# Reading an antibody interface with a Microvirga DUF6152 protein

The target is a DUF6152 family protein from Microvirga: MKYPLFGLFFSGALLTGGIAVAHHGWGSYDAARPISITSNVQRTSWENPHVTVVVSHQNKSWDAVLAPPFRMSARGLNPDLIKPGTPVQLEGYPSTRTDTEMRAERIIVGGKTYELR

The starting antibody Fv, numbered sequentially along each chain, is: VH: DVQLQESGPSLVKPSQTLSLTCSVTGDSITNAFWSWIRKFPGNRLEYMGFVDEDGDTYYNPSLKSRISITRDTSKNQYYLDLNSVTTEDTATYYCANGGMTYWGQGTLVTVSA VL: DIVLTQSPATLSVTPGNSVSLSCRASQSVSIGLHWYQQKSHESPRLLIKYINKLVSGIPSRFSGSGSGTDFTLSINSVETEDFGMYFCQQSDSLPFTFGGGTKLEIK

Computed backbone of the complex, before any changes:
């Protein structure tokens, strides 16, 4: 299976929005180095295994891995709440494998905090 | 491409544990979450649960404490154990990826004395 | 649990005619409503995801629509290979649930 150079899709997952992000367990993220990104959503992919958003951080595009669609919905999130242009704050951990990737354990949007774990 | 294949016994006696294996090729099971689904006689489908990329599980409350889903990442396999089965557990059992875009072929398990 | 009720239970159609299959949810479903086809002795096959997104490789005669509690799978100009069972499934709330199915058969 081939992975595109710009973080395009992986096997078994069809990512709407043209982003492919390697989806690994929390052990692939550095829990000793928490990261907080405050930005506007550039792009959203609402697909299994995880919802993802693209945000700008330190003049680079970052891929933020969120919860699976079912957990996002159960927590009260939907695509409209995180559509492109929406201000968000993402709290989580950077990938140990990819320099501009993080996985969020919570998202703050519309003045509300949503736990994603 | 991802392929999934179920294996295990086709006949289980009441009160025993039904144990199935799903063998996954074409991707690592640590890259996604993986599901078990069953289809009863009469075409009713039931989502049983999943194991995610961290090894954490979700189980349908309809199965209560009877269900266990586990995995062995070194074999790229995940497993279903269903305890204390009755004839009502007779079904075709499927493994599938988290988005349920790839399914195994299904294996019929009959629970009968 | 969100109960999905499909109707009709059986739909007899002459090939070339168009049909609509109904799925009604007991609670509102946001976007996690999907449609599967299952032919005899085969595994389910995803046709439509997220209400109206046609899966790659599925013929364009299939389409999905609806919102809230009422959803529809449409098949324009049914072909002989389309006969079989059709299921809706929701992924908005755990447990995921399936409808009871509609059997599409030749008239």
């Amino acid at each position: 299976m081939k992975y595109p150079l710009f973080g395009l899709f992986f096997s078994g997952a069809l990512l709407t929005g043209g982003i492919a992000v390697a989806h690994h367990g929390w052990g692939s993220y550095d829990a000793a180095r928490p990261i907080s990104i405050t930005s506007n959503v550039q792009r959203t992919s609402w697909e299994n295994p995880h919802v993802t958003v693209v945000v700008s951080h330190q003049n680079k595009s970052w891929d933020a891995v969120l919860a699976p669609p079912f957990r996002m919905s159960a927590r009260g999130l939907n695509p409209d709440l995180i559509k492109p242009g929406t201000p968000v704050q993402l709290e989580g951990y950077p990938s140990t494998r990819t320099d501009t990737e993080m996985r969020a354990e919570r998202i703050i949007v519309g003045g509300k905090t949503y736990e994603l774990r | 491409d991802v392929q999934l294949q179920e294996s295990g016994p086709s006949l289980v006696k009441p009160s025993q544990t039904l144990s199935l294996t799903c063998s996954v090729t074409g991707d690592s099971i640590t890259n996604a979450f993986w599901s078990w689904i069953r289809k009863f006689p009469g075409n009713r489908l039931e989502y049983m649960g999943f194991v995610d990329e961290d090894g954490d599980t979700y189980y349908n409350p309809s199965l209560k404490s009877r269900i266990s889903i586990t995995r062995d990442t070194s074999k790229n396999q995940y497993y279903l154990d269903l305890n204390s089965v009755t004839t009502e557990d007779t079904a075709t059992y499927y493994c599938a990826n988290g988005g349920m875009t790839y399914w195994g072929q299904g294996t019929l398990v009959t629970v009968s004395a | 649990d969100i109960v999905l009720t499909q109707s009709p239970a059986t739909l007899s159609v002459t090939p070339g005619n168009s049909v609509s299959l109904s799925c009604r949810a007991s609670q509102s479903v946001s976007i996690g409503l999907h449609w599967y086809q299952q032919k005899s002795h085969e595994s389910p096959r995803l046709l439509i995801k997220y209400i109206n997104k046609l899966v790659s490789g599925i013929p364009s005669r299939f389409s999905g629509s609806g919102s809230g509690t009422d959803f529809t799978l449409s098949i324009n100009s049914v072909e002989t290979e389309d006969f079989g069972m059709y299921f809706c499934q929701q992924s908005d709330s755990l447990p995921f649930t399936f409808g009871g199915g509609t059997k599409l058969e030749i008239k």

Every structure and every verdict on binding here is a prediction drawn from a modelled interface, with nothing measured.

## CDR-H1 and CDR-H2

What happens with heavy D54Y/G99T? Heavy D54 lies against target G25 and W26, hydrogen-bonds to W26 and forms a salt bridge with target R103, while heavy G99 grazes target N48. The modelled interaction gets much weaker than in the starting design, our reference. No reliable pose emerges. Lost charge or added bulk could be responsible, and this pair cannot separate them.

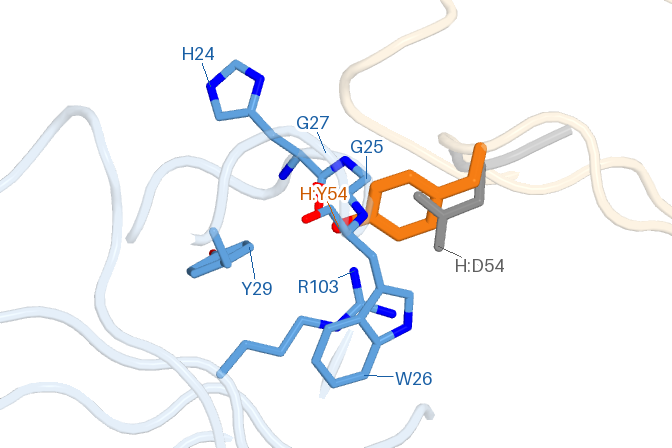
Heavy D54Y overlaid on the reference pose, with the old side chain gray, the new one orange and target residues, including G25, W26 and R103, blue. These views use one predicted model apiece and draw its polar contacts as dashes; some don't hold up in repeat predictions, and the text doesn't count them.

Does heavy N31S matter, given that the asparagine hydrogen-bonds to target H24? Predicted binding holds steady, and the reference stays. The pose shifts and serine only brushes target H23 and P49, which suggests that the original bond is dispensable.

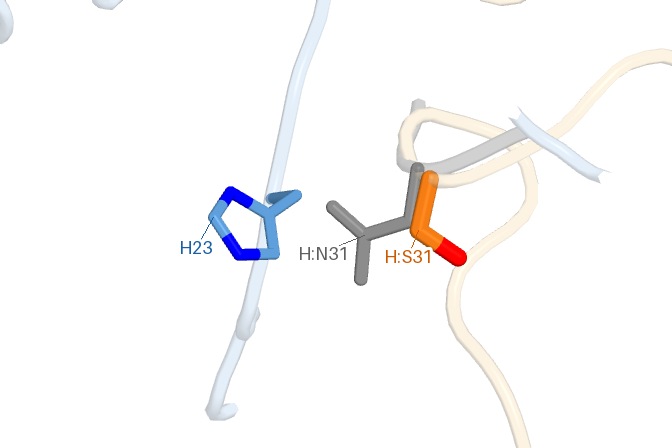
Heavy N31S near target H23, with the old binder overlaid on the new pose.

How does heavy F33I fare, where the ring rests against target N48, P68 and F70? It weakens the modelled interaction sharply. The mutant cannot be placed with confidence. Isoleucine is still hydrophobic, so the site probably depends on the ring's broad, flat shape.

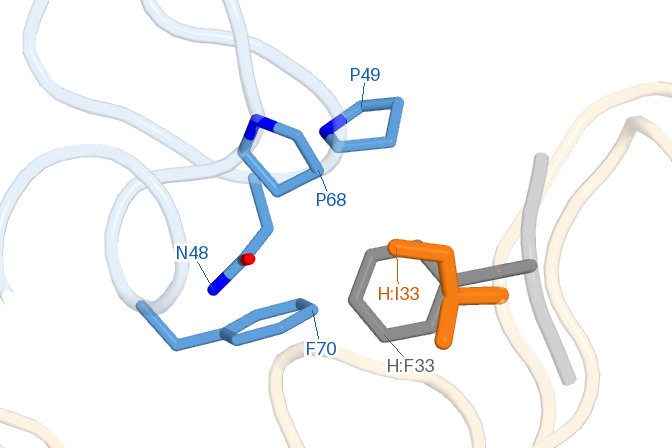
Heavy F33I beside target N48, P49, P68 and F70.

Heavy E53 contacts target H24, hydrogen-bonds to target H50 and pairs with target R103, so what does E53N do? The computed interaction is far weaker, with no dependable pose. Asparagine can make hydrogen bonds, but it is shorter and neutral, and likely cannot serve the same partners.

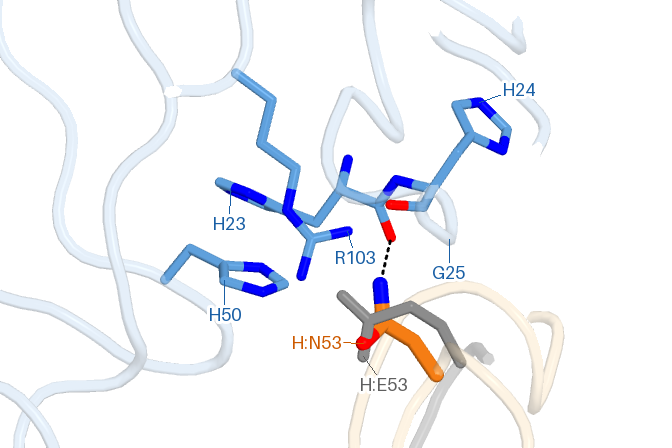
Heavy E53N among target H24, H50 and R103.

## CDR-L3 and target F70

What about light D92G/L94G? Light D92 skims target F70, S73 and A74, and light L94 sits against F70. Much of the predicted binding strength is lost, and the pose becomes uncertain. Removing leucine's hydrophobic contact is a plausible cause, though two glycines may also loosen the loop.

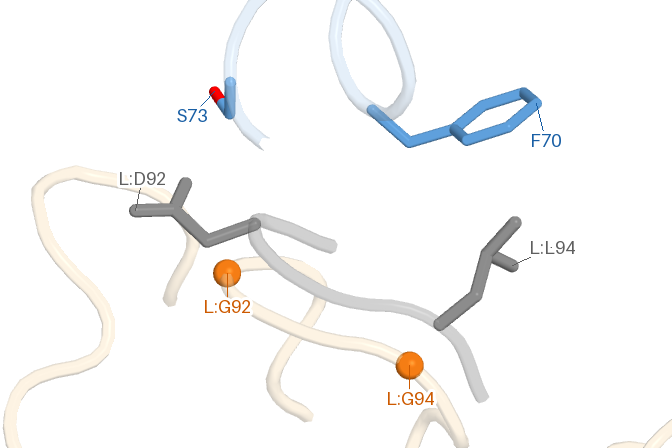
Light D92G/L94G overlaid on the reference pose near target F70 and S73.

Light F96 also meets target F70, so how does the larger ring of F96W compare? The modelled interaction gets much weaker. There is no trustworthy pose to inspect, but tryptophan may be too large for a space shared by several binder side chains.

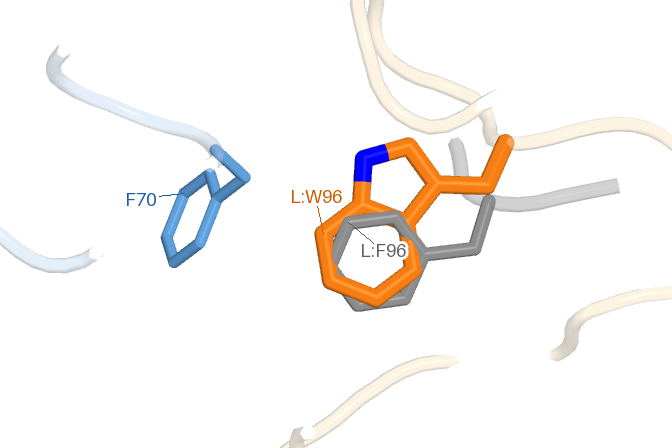
Light F96W next to target F70.

## Between the rim and the centre

What would you expect from heavy D27H, at a CDR-H1 position in only glancing contact with target S11? Predicted binding falls steeply, and no clear pose forms. So slight a contact does not explain so large a loss.

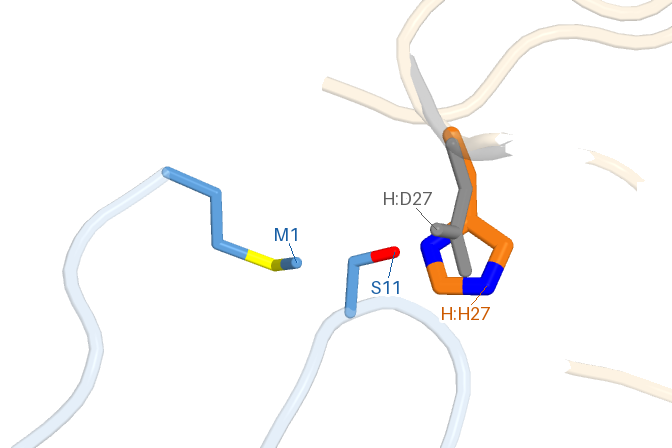
Heavy D27H overlaid on the reference pose near target M1 and S11.

What if heavy F33L comes together with light I31E? Heavy F33 covers target N48, P68 and F70, while light I31 nestles against target W46 and P79. The pair leaves the modelled interaction far weaker and the pose unresolved. One mutation removes a ring and the other brings charge to a nonpolar patch, so either could be at fault.

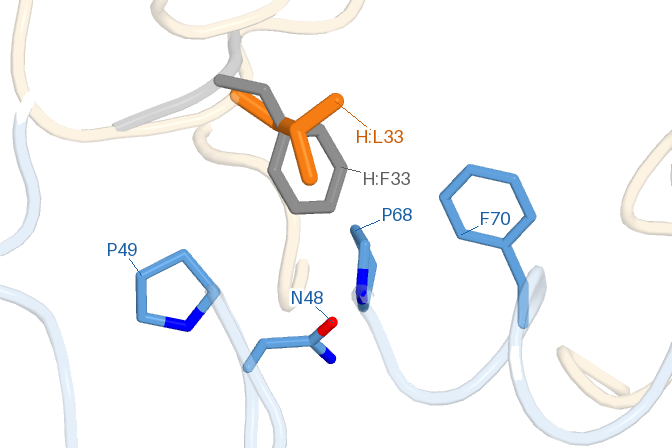
Heavy F33L overlaid on the reference pose beside target N48, P68 and F70.

How does heavy E53P behave, with proline replacing the acid that reaches target H24, H50 and R103? A large drop in computed binding follows, without a convincing pose. Proline can supply neither the salt bridge nor the side-chain hydrogen bond, and it may also distort the loop.

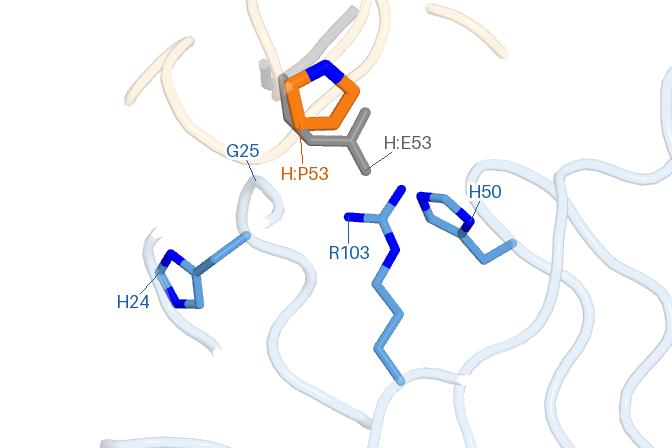
Heavy E53P overlaid on the reference pose near target H24, H50 and R103.

And heavy E53A, which offers those same target residues a simple methyl group? Again the modelled interaction is much weaker and the placement unreliable. Alanine is easy on a backbone, so the simplest reading of all three replacements is that glutamate's charge and reach matter.

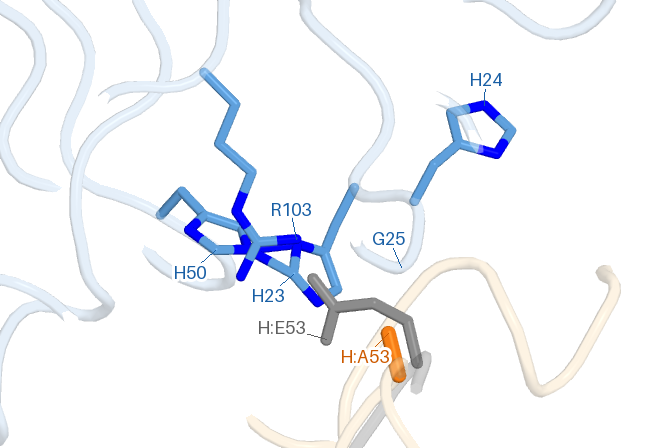
Heavy E53A among target H24, H50 and R103.

What does heavy D54T do on its own, where aspartate bonds to target W26 and R103? It greatly weakens predicted binding, leaving no settled pose. Threonine is similar in size and still polar, so the missing charge is a likely cause, perhaps along with its branched shape.

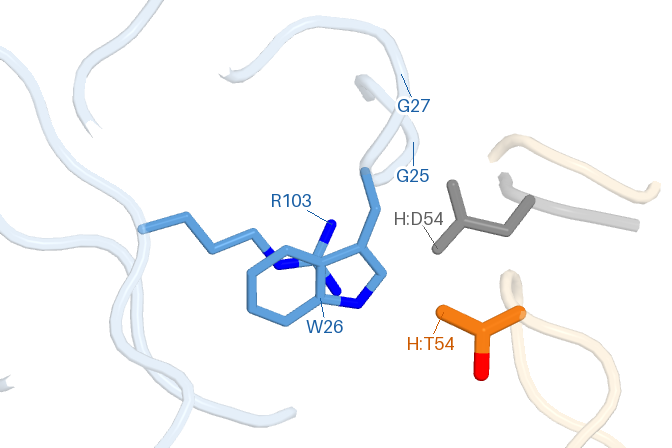
Heavy D54T beside target G25, W26, G27 and R103.

Back at the faint contact with target S11, how does heavy D27F turn out? The modelled interaction gets weaker, though less drastically than with histidine. The pose is uncertain and the contacts again offer no explanation. Aspartate might help shape its own loop, but that is a guess.

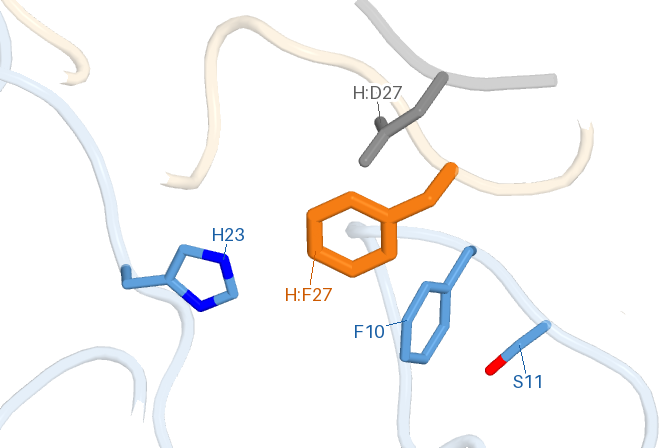
Heavy D27F near target F10, S11 and H23.

## CDR-H3 and the neighbouring loops

Is there room for heavy G99L, where glycine just reaches target N48? The computed interaction weakens greatly, and the mutant finds no reliable pose. This position may need glycine's small size or backbone freedom, which would also fit the earlier double mutant containing heavy G99T.

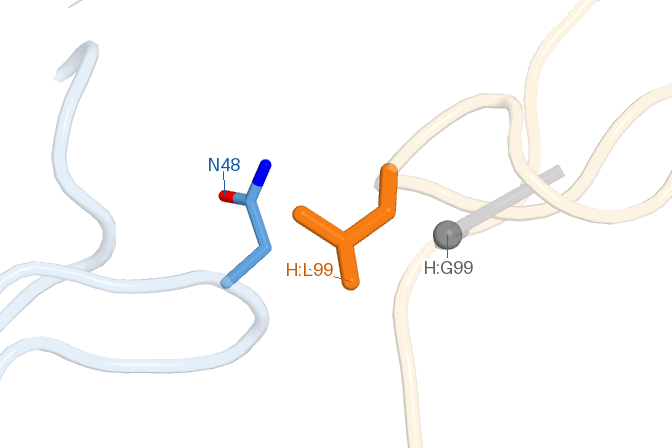
Heavy G99L beside target N48.

What follows from heavy Y102L, when the tyrosine has no lasting contact with the target? The modelled interaction is essentially unchanged, so the starting design remains the reference. Leucine finds no steady partner either, suggesting that this position lies outside the working interface.

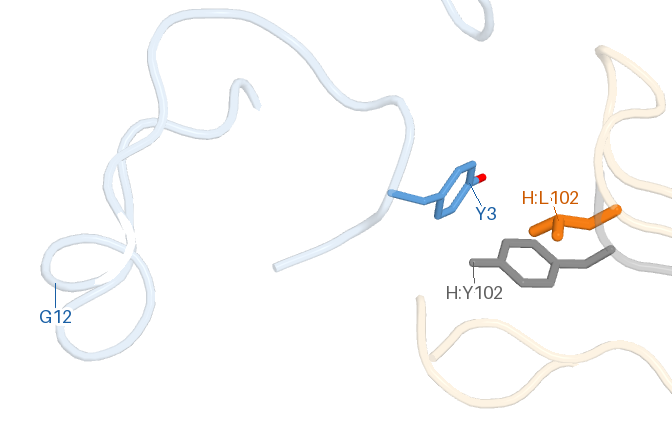
Heavy Y102L with target Y3 and G12.

How about heavy G98F together with light K53R? The glycine makes only marginal contact with target N48, and the lysine has no consistent partner on the target. The modelled interaction gets stronger, and this mutant becomes the reference. In a shifted pose, heavy F98 lies against target L8, F10 and N48. Light R53 hydrogen-bonds to the backbone of target W46 and forms a salt bridge with target E47, while heavy D56 gains contact with target K2. The ring may fill empty space, and arginine's broad charged group may reach partners that lysine misses, but neither mutation can claim the gain alone.

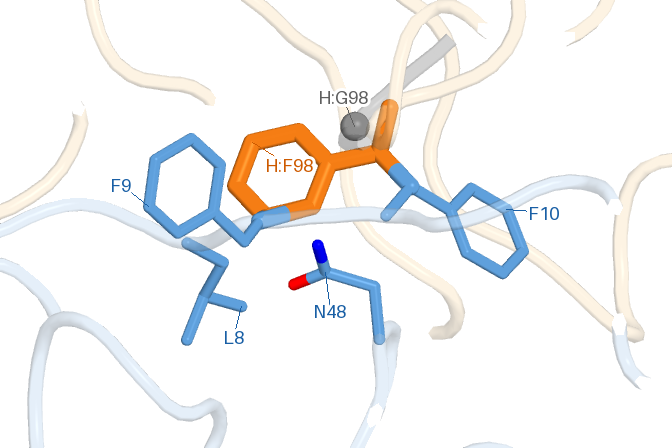
Heavy G98F among target L8, F9, F10 and N48.

With both mutations carried forward, what does light Y50W do? In the reference, this tyrosine leans on target W46 and hydrogen-bonds to target N48. Predicted binding becomes much stronger, and the mutant takes over as the reference. Tryptophan spreads across target W46, E47 and P69 and hydrogen-bonds to the W46 backbone. The pose moves again, and both the bond to target N48 and the contact between heavy D56 and target K2 disappear. The larger ring's wider coverage and new bond probably outweigh those losses.

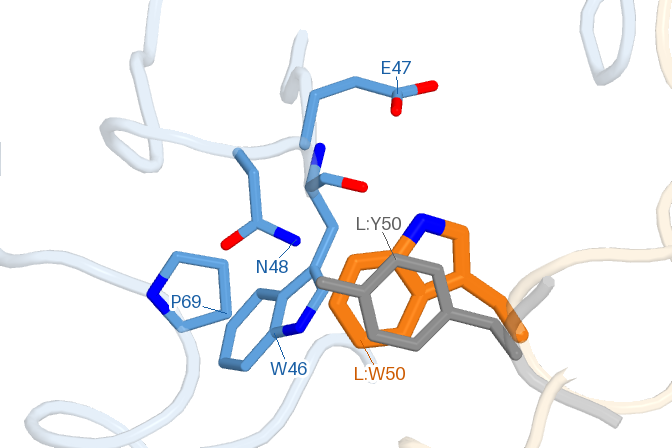
Light Y50W beside target W46, E47, N48 and P69.

What comes of adding heavy A32D, in CDR-H1, where alanine makes no regular target contact? The modelled interaction strengthens, and the mutation is kept. The pose shifts, with aspartate resting against target P49. It forms no salt bridge with the target, so the benefit may come from added contact or a repositioned loop.

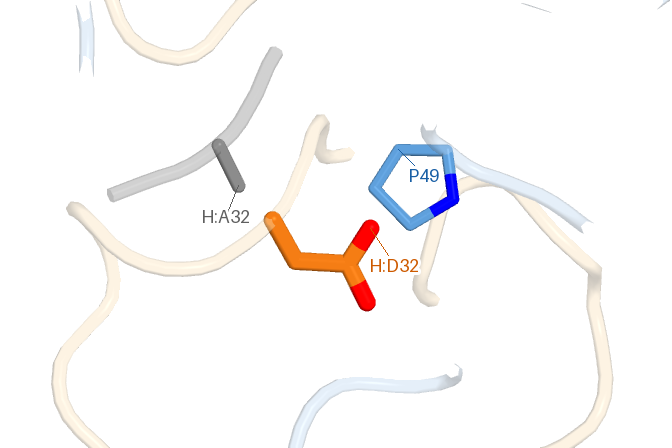
Heavy A32D next to target P49.

## The whole interface

The best design combines heavy A32D/G98F with light Y50W/K53R. Its interface is confidently predicted, and its modelled interaction is far stronger than that of the starting design.

Its sequence is: VH: DVQLQESGPSLVKPSQTLSLTCSVTGDSITNDFWSWIRKFPGNRLEYMGFVDEDGDTYYNPSLKSRISITRDTSKNQYYLDLNSVTTEDTATYYCANFGMTYWGQGTLVTVSA VL: DIVLTQSPATLSVTPGNSVSLSCRASQSVSIGLHWYQQKSHESPRLLIKWINRLVSGIPSRFSGSGSGTDFTLSINSVETEDFGMYFCQQSDSLPFTFGGGTKLEIK

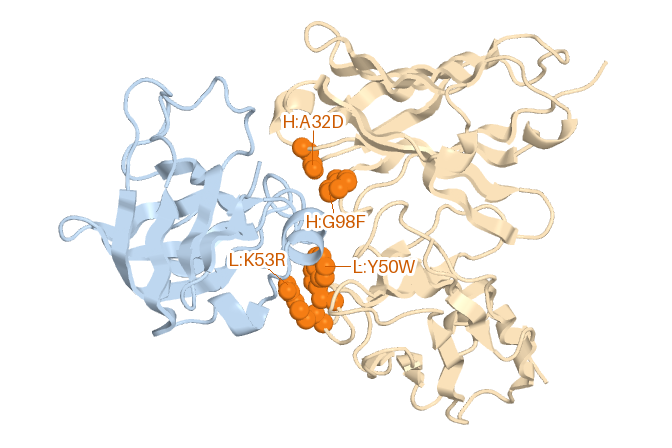
The final complex, with the target pale blue, the binder pale orange and side chains that differ from the start as orange spheres.

So what does this target want? At its polar patch, the predictions favor acids at heavy 53 and 54. Heavy E53 bonds to target H50 and R103. Heavy D54 holds the backbone of target W26, although its initial salt bridge is absent from the final model.

Around target P49, P68 and F70, they favor hydrophobic side chains of the right shape. Heavy F33 covers the two prolines, while heavy F50 and F98 and light L94 and F96 surround F70. Heavy D32 adds contact with target P49.

At target W46 and E47, they favor a broad ring with positive charges nearby. Light W50 supplies the ring, light I31 adds nonpolar contact, and light K49 and R53 pair with the target's glutamate.

The predictions argue against neutralizing heavy E53 or D54, trading the heavy F33 ring for an aliphatic side chain, enlarging heavy G99, or putting glycines at both light 92 and 94. They also favor keeping heavy D27, for reasons the contacts leave open. Extra bulk has to be judged site by site: tryptophan strengthens predicted binding at light 50 and weakens it at light 96.